# Designing a minibinder against a Spirosoma DUF3224 domain-containing protein

Target sequence: MKATAQRIYKSWKEDAYDELDGAPKLTQSRVRNTFVGDIEGESWEEYLMMYRSDDSCSFIGLERIIGKLGERSGSFVVQGIGTYENGMAHASLTIIPGSGTGDLIGIRGQGEYVAPKGQYSTVTLDYEFN

Starting binder: PSLVERLIARAAELVERNPREALDILKELGELADETNPDQRGRVESLNQAVVEQFGREGDEASAEEAYEVQVETARRFVEAERRQ

Folding the sequences together gives this model.
């Protein structure tokens, strides 16, 4: 099964948790989003960021999505690994096995997201059920 | 220029100095979703986000929430328009 949705951030809070003089800083980002499209709902992200500069970072994190995926209601968690370079974010996504609830129990899969500067993120998932 | 292009340009001029009027134009652009192309939709998305942020900088939480609702509804209309195209 395939899904395409737009992710629209609502709030973004980011705090440095490791600053070493002369080293790339590490931060924790907490982001809330709304999804529209084949995913309809809300999400919370917890991401760790390493900045090479203000316009260049690598990140890893988790996102819990709550709502509908296709015709199924419930929640699931997605692991993301990616980069932000020159106003463009890309991430490889994995649906964490065992994270599904409600009608999404047994969900697994993978996907990606792409976020051009100043535009919404596009999330694509290829998913199935046990 | 097309109506969509004129409205985009006008909203862009107003984001900082009159975000309320910019928001009204962005609502109209969302209603014109079927007349937009991918580049225009990206520019409208950027302006919607900028207006939400502008109301936030002004401390006008109610207007920021209204603008966010417009942003979400416009994004939904753009997904539907892209699928029809």
């Amino acid at each position: 099964m395939k899904a395409t949705a737009q992710r629209i951030y609502k709030s973004w809070k980011e705090d440095a948790y490791d600053e070493l003089d002369g080293a790339p800083k590490l931060t924790q980002s907490r982001v809330r989003n709304t999804f529209v499209g084949d995913i309809e709902g809300e999400s919370w992200e917890e991401y760790l960021m390493m900045y090479r500069s203000d316009d260049s970072c690598s990140f890893i994190g988790l996102e819990r999505i709550i709502g509908k995926l296709g015709e199924r209601s419930g929640s699931f968690v997605v692991q993301g690994i990616g980069t932000y370079e020159n106003g463009m974010a890309h991430a490889s996504l994995t649906i964490i096995p065992g994270s599904g609830t409600g009608d999404l129990i047994g969900i697994r899969g993978q996907g990606e997201y792409v976020a051009p500067k100043g535009q919404y993120s596009t999330v694509t998932l290829d998913y199935e059920f046990n | 220029p097309s109506l969509v292009e004129r409205l985009i340009a006008r909203a862009a001029e107003l984001v900082e100095r009159n975000p309320r009027e910019a928001l009204d134009i962005l609502k109209e652009l969302g209603e014109l979703a079927d007349e937009t192309n991918p580049d225009q939709r990206g520019r409208v998305e950027s302006l919607n986000q900028a207006v939400v942020e502008q109301f936030g900088r002004e401390g006008d939480e109610a207007s920021a929430e209204e603008a966010y609702e417009v942003q979400v509804e416009t994004a939904r209309r753009f997904v539907e328009a892209e699928r029809r195209q």

All structures and binding effects here come from computation rather than measurement.

## 1. Y to K at position 68

Binder Y68, on helix 4, lies against target I8, Y9, K10 and T34, hydrogen bonding to T34 and to the I8 and T34 backbones. Once lysine is introduced, the predicted interaction weakens sharply.

K68 manages only a hydrogen bond to the target's K10 backbone, and binder E53 loses its bond to target Y9. A thin, flexible chain probably cannot replace the ring's broad packing.

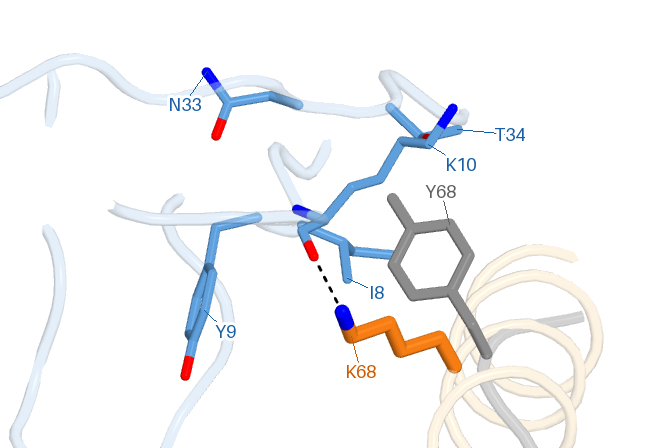
Y to K at position 68 beside target I8, Y9, K10 and T34, with the old side chain gray, the new one orange and target residues blue. These views use one predicted model apiece and draw its polar contacts as dashes; the text follows the consensus of the predictions, so the two can differ.

## 2. Q to L at position 49, E to D at 53, Y to L at 68

In the starting binder, Q49 and E53 on helix 3 both contact target Y9, next to the patch Y68 covers. Under this mutant, binding is expected to be strongly disfavoured.

No reliable bound arrangement emerges. Losing the tyrosine is a plausible cause, though the swaps cannot be separated.

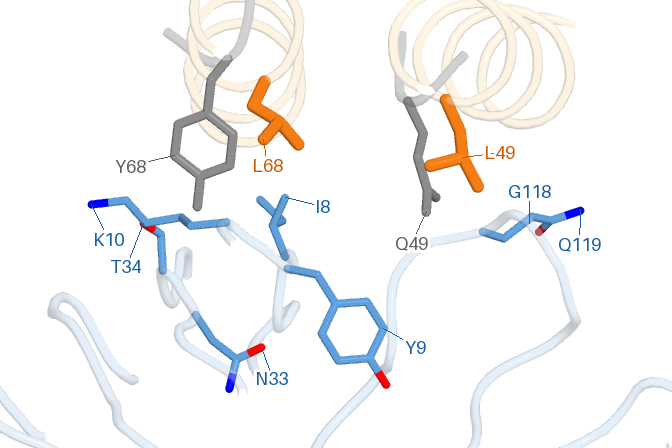
Y to L at position 68 and Q to L at 49, with target I8, Y9, K10 and T34.

## 3. G to Q at position 42

Binder G42, on helix 3, has no lasting contact with the target. The prediction places this swap below the current lead, still the starting design.

Q42 reaches target Q119, so the contacts do not explain the drop.

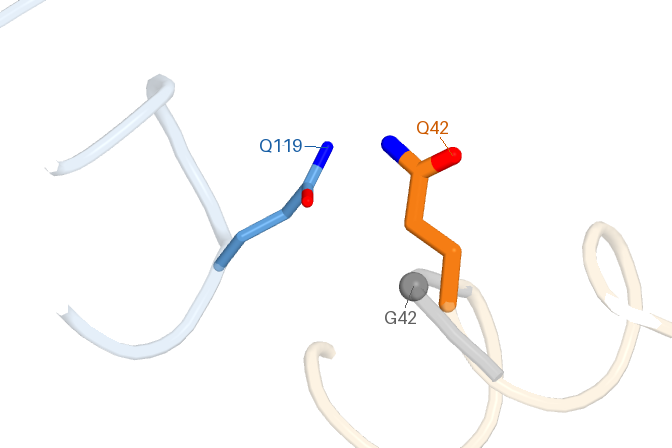
G to Q at position 42, with target Q119.

## 4. V to K at position 79, R to K at 83

On helix 4, binder V79 grazes target Q6, V36 and G37, while R83 forms a salt bridge with target D38. The modelled interaction suffers badly.

K79 only brushes target T4, and K83 finds no steady partner. Keeping the positive charge is apparently not enough to keep the bridge.

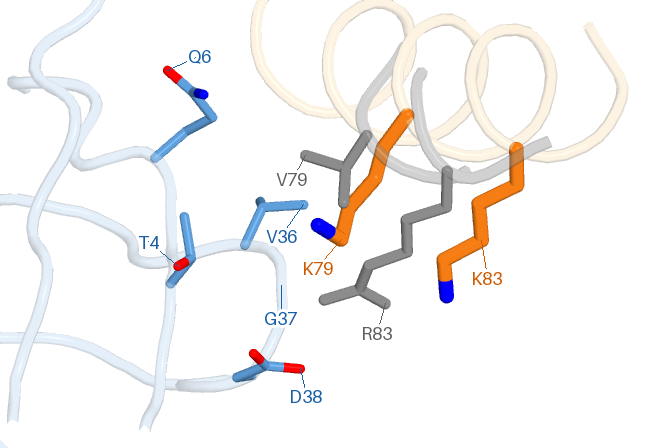
V to K at position 79 and R to K at 83, with target T4, Q6, V36 and D38.

## 5. E to F at position 45, S to Y at 46, R to L at 76

Binder E45 rests on target Y120, S46 hydrogen bonds to the target's G118 backbone, and R76 lies on target V36 while pairing with E40. Once these swaps are in, predicted binding weakens greatly.

F45 meets target I8 and Y120, but Y46 holds nothing and L76 cannot form the salt bridge. Binder Q71 and A75 also stop packing against Y120, perhaps displaced by the phenylalanine.

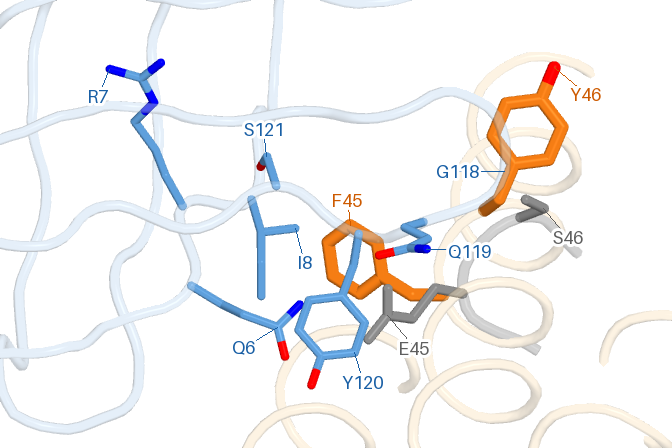
E to F at position 45 and S to Y at 46, with target I8, G118 and Y120.

## 6. Q to R at position 49

Binder Q49 leans on target Y9. With arginine here, the interaction is predicted to be favoured, and this mutant becomes the current lead.

R49 keeps the packing and adds a hydrogen bond to the Y9 backbone. Its length likely brings a donor within reach of the carbonyl.

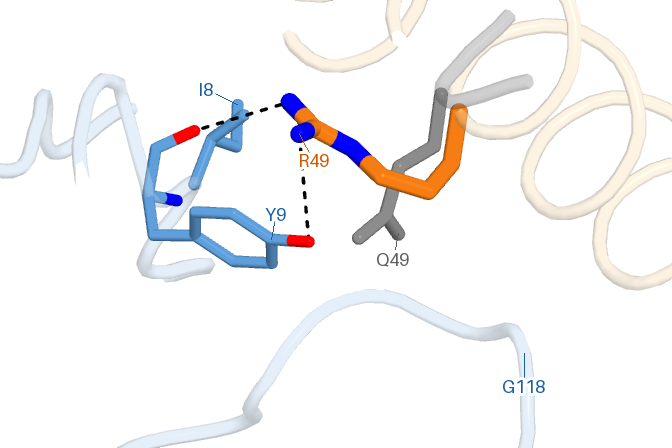
Q to R at position 49, with target I8, Y9 and G118.

## 7. R to E at position 49

Binder R49 both packs against target Y9 and bonds to its backbone. Glutamate is computed to fall below the current lead.

E49 hardly reaches Y9, and a carboxylate cannot donate a hydrogen bond, which probably accounts for the loss. R49 stays.

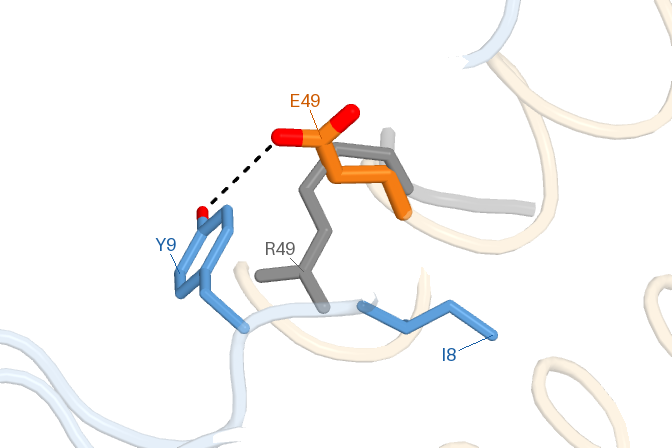
R to E at position 49, with target I8 and Y9.

## 8. A to I at position 75

Binder A75, on helix 4, sits against target I8 and Y120. The predicted interaction is essentially unaffected, so the swap is not kept.

Binder I75 and V79 gain packing against target Q6, as does Y68 against target T34. Meanwhile, binder S46 and R83 lose their links to target G118 and D38. The gains and losses may cancel.

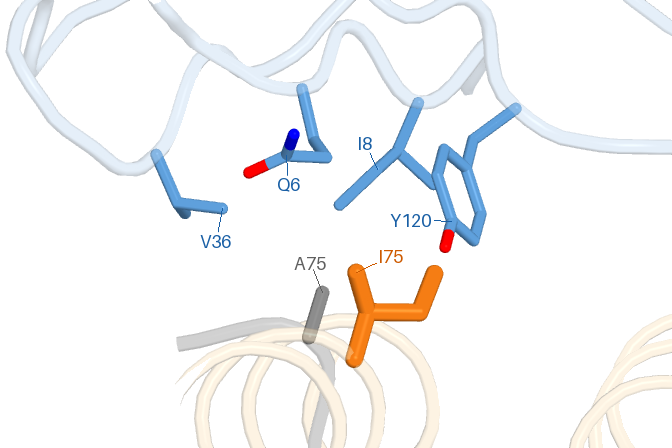
A to I at position 75, with target Q6, I8, V36 and Y120.

## 9. P to M at position 1, Q to M at 71

Binder P1, in a loop, has no steady target contact. Q71, on helix 4, touches target I8 and Y120 and bonds to Y120 through its own backbone. Once both methionines are introduced, the modelled interaction strengthens, and both carry forward.

The contacts are unchanged and leave the gain unexplained. Methionine may suit the hydrophobic surface of I8 and Y120 better, but neither swap is tested alone.

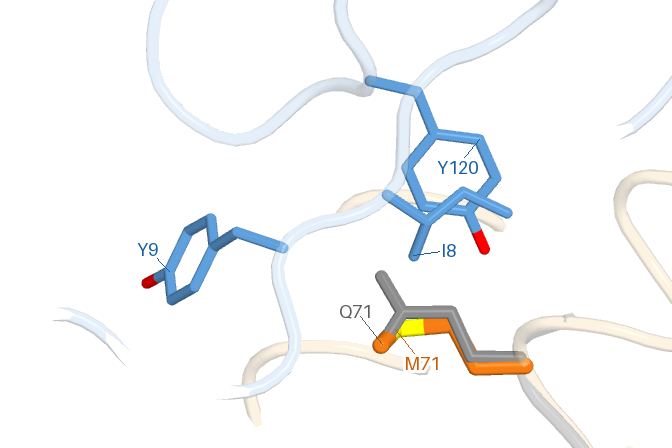
Q to M at position 71, with target I8, Y9 and Y120.

## 10. E to I at position 45, R to K at 49

Binder E45 contacts target Y120, and R49 holds target Y9. Under this pair of swaps, binding is predicted to be heavily disfavoured.

Both new residues retain their packing, but the Y9 backbone bond disappears and binder M71 lets go of Y120. Lysine seems a poor stand-in for arginine, although I45 may share the blame.

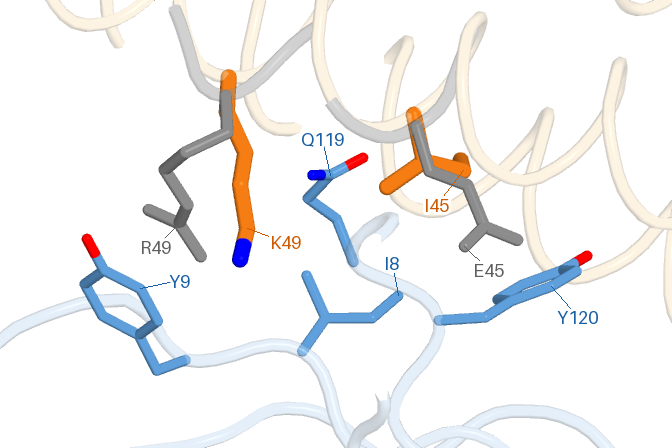
R to K at position 49 and E to I at 45, with target I8, Y9 and Y120.

## 11. R to M at position 49, R to I at 76

These binder arginines supply the bond to the target's Y9 backbone and the salt bridge to its E40. Modelling puts the mutant far below the current lead.

M49 moves to target Y120 and I76 stays on target V36, but both polar links are gone. Binder S46 and M71 lose hydrogen bonds too. Hydrophobic contact alone appears insufficient here.

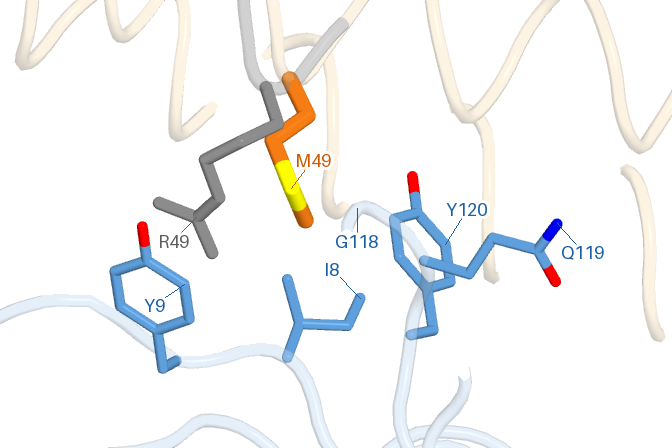
R to M at position 49, with target Y9, G118 and Y120.

## 12. A to I at position 75, alongside M71

Binder A75 still touches target I8 and Y120, now in a lead carrying M1 and M71. The computed interaction suffers, and alanine stays.

The packing gains at target Q6 and T34 recur, as does the loss of binder S46's bond. This time binder M71 also loses its packing against target I8 and its bond to Y120, which may tip the balance.

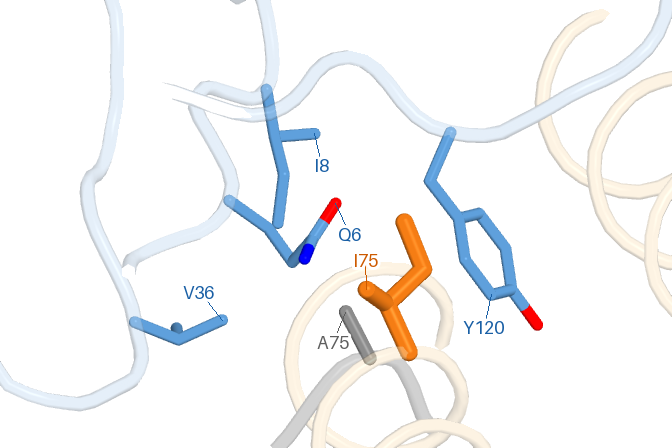
A to I at position 75, with target Q6, I8, V36 and Y120.

## 13. E to L at position 45, G to Q at 56, A to I at 75

Binder E45 and A75 share target Y120, with A75 also on I8, while G56 on helix 3 has no steady partner. Once all three swaps are made, predicted binding strengthens, giving a new lead.

L45 spans target Q119 and Y120, I75 adds target Q6, and Q56 stays unengaged. Binder R49 now also packs against Q119 and hydrogen bonds to it. Binder S46 and M71 lose the same contacts as in the previous mutant, so the new grip on Q119 plausibly makes the difference, though no swap is isolated.

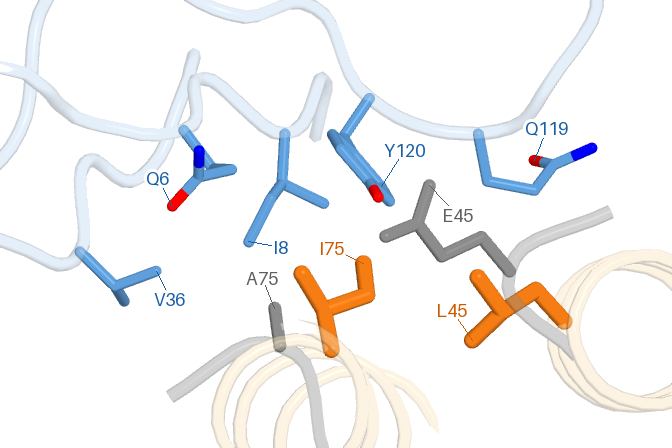
A to I at position 75 and E to L at 45, with target Q6, I8, Q119 and Y120.

## 14. R to Q at position 49, M to Q at 71

Binder R49 now bridges target Y9 and Q119, while M71 only skims target I8. With both glutamines restored, binding is expected to be strongly disfavoured.

Q49 keeps only packing against Q119, Q71 grazes that residue, and binder L45 loses it. The missing arginine hydrogen bonds look like the main cost.

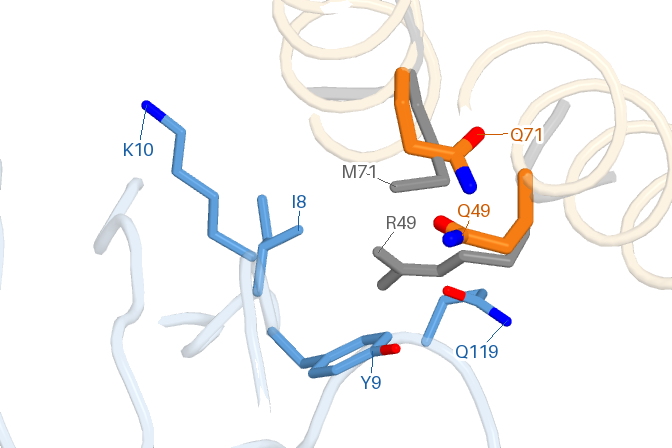
R to Q at position 49 and M to Q at 71, with target I8, Y9 and Q119.

## 15. V to M at position 72, R to Q at 76

On helix 4, binder V72 nestles against target I8 and T34, and R76 engages target V36 and E40. The prediction places this mutant far below the current lead.

M72 trades I8 for V36, and Q76 keeps V36 without the salt bridge. Either the shifted packing or the lost charge could be responsible.

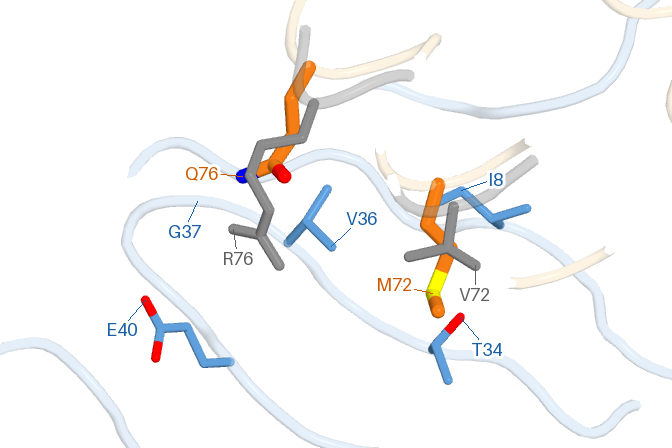
V to M at position 72 and R to Q at 76, with target I8, T34, V36 and E40.

## 16. R to V at position 49, E to I at 53

Binder R49 bonds to target Y9 and Q119, whereas E53 now scarcely meets Y9. The modelled interaction suffers severely.

V49 touches only Q119, I53 has no steady contact, and binder L45 again leaves Q119. Valine is presumably too short to bridge the site, and its side chain cannot hydrogen bond.

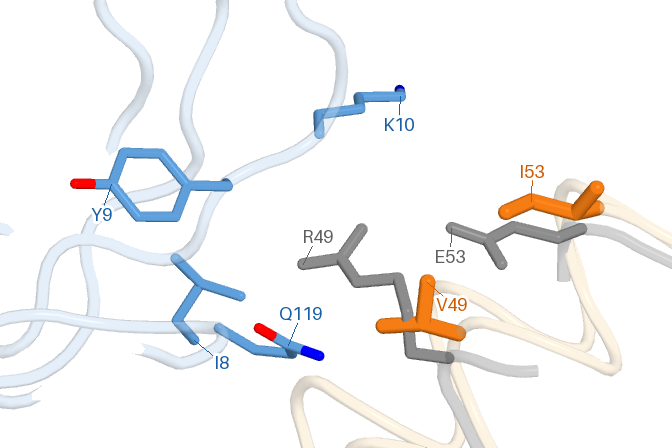
R to V at position 49 and E to I at 53, with target Y9, K10 and Q119.

## 17. R to N at position 49, I to A at 75

Binder R49 links target Y9 and Q119, and I75 covers target Q6, I8 and Y120. Once both are shortened, the predicted interaction weakens drastically.

N49 just grazes Y9, and A75 retains only I8. The binder shifts, regaining contacts through M71 and R83 but losing packing through L45, Y68 and V72. The longer side chains probably help hold it in position.

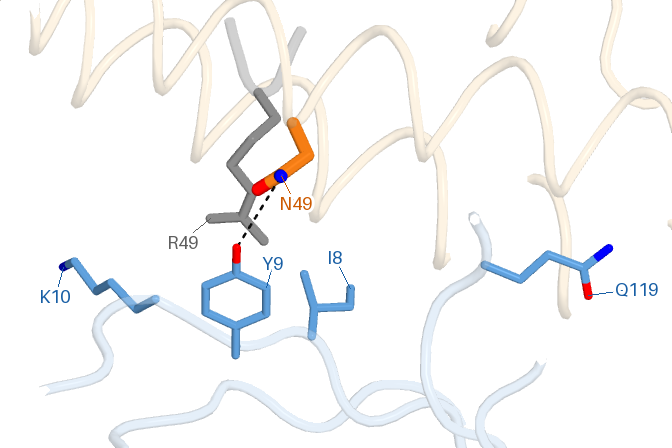
R to N at position 49, with target I8, Y9 and Q119.

## 18. I to F at position 75

Binder I75 fits among target Q6, I8 and Y120. With phenylalanine, binding is predicted to be strongly disfavoured, so the lead stands.

F75 keeps those partners and adds target V36, but binder L45 comes off target Q119 and Y120, and V72 off I8. The ring may be bulky enough to prop the interface open.

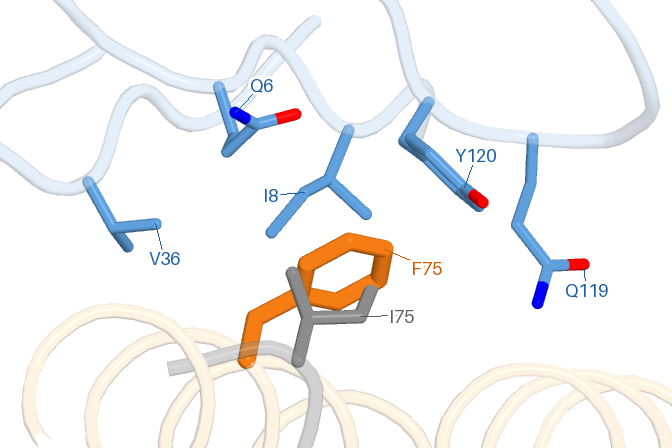
I to F at position 75, with target Q6, I8, V36 and Y120.

## What this target wants from a binder

The best design is mutant 13, predicted to bind far better than the start. It carries M1, L45, R49, Q56, M71 and I75.

Final binder: MSLVERLIARAAELVERNPREALDILKELGELADETNPDQRGRVLSLNRAVVEQFQREGDEASAEEAYEVMVETIRRFVEAERRQ

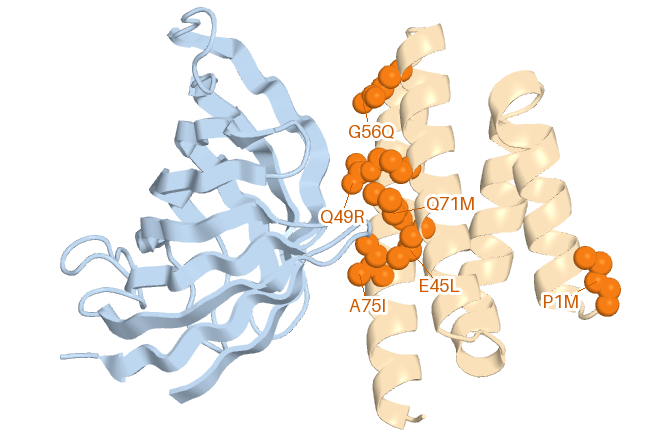
The final complex, with the target pale blue, the binder pale orange and side chains that differ from the start as orange spheres.

On binder helix 3, the predictions favour arginine at 49 to hydrogen bond with the target's Y9 backbone and Q119. Beside it, the best design uses leucine at 45 to cover target Q119 and Y120.

On helix 4, they favour tyrosine at 68 for packing and hydrogen bonding across the target strands around I8 and T34. Binder V72, I75 and V79 provide moderately sized hydrophobic side chains over target Q6, I8, T34 and Y120, while R76 pairs with target E40. Support for 45, 71, 72, 76 and 79 comes only from combined swaps, and I75 is part of a gain only alongside L45 and Q56.

The predictions argue against replacing binder R49 or Y68, giving up the R76 salt bridge, or putting phenylalanine at 75. They also suggest checking any added contact against what its neighbours lose.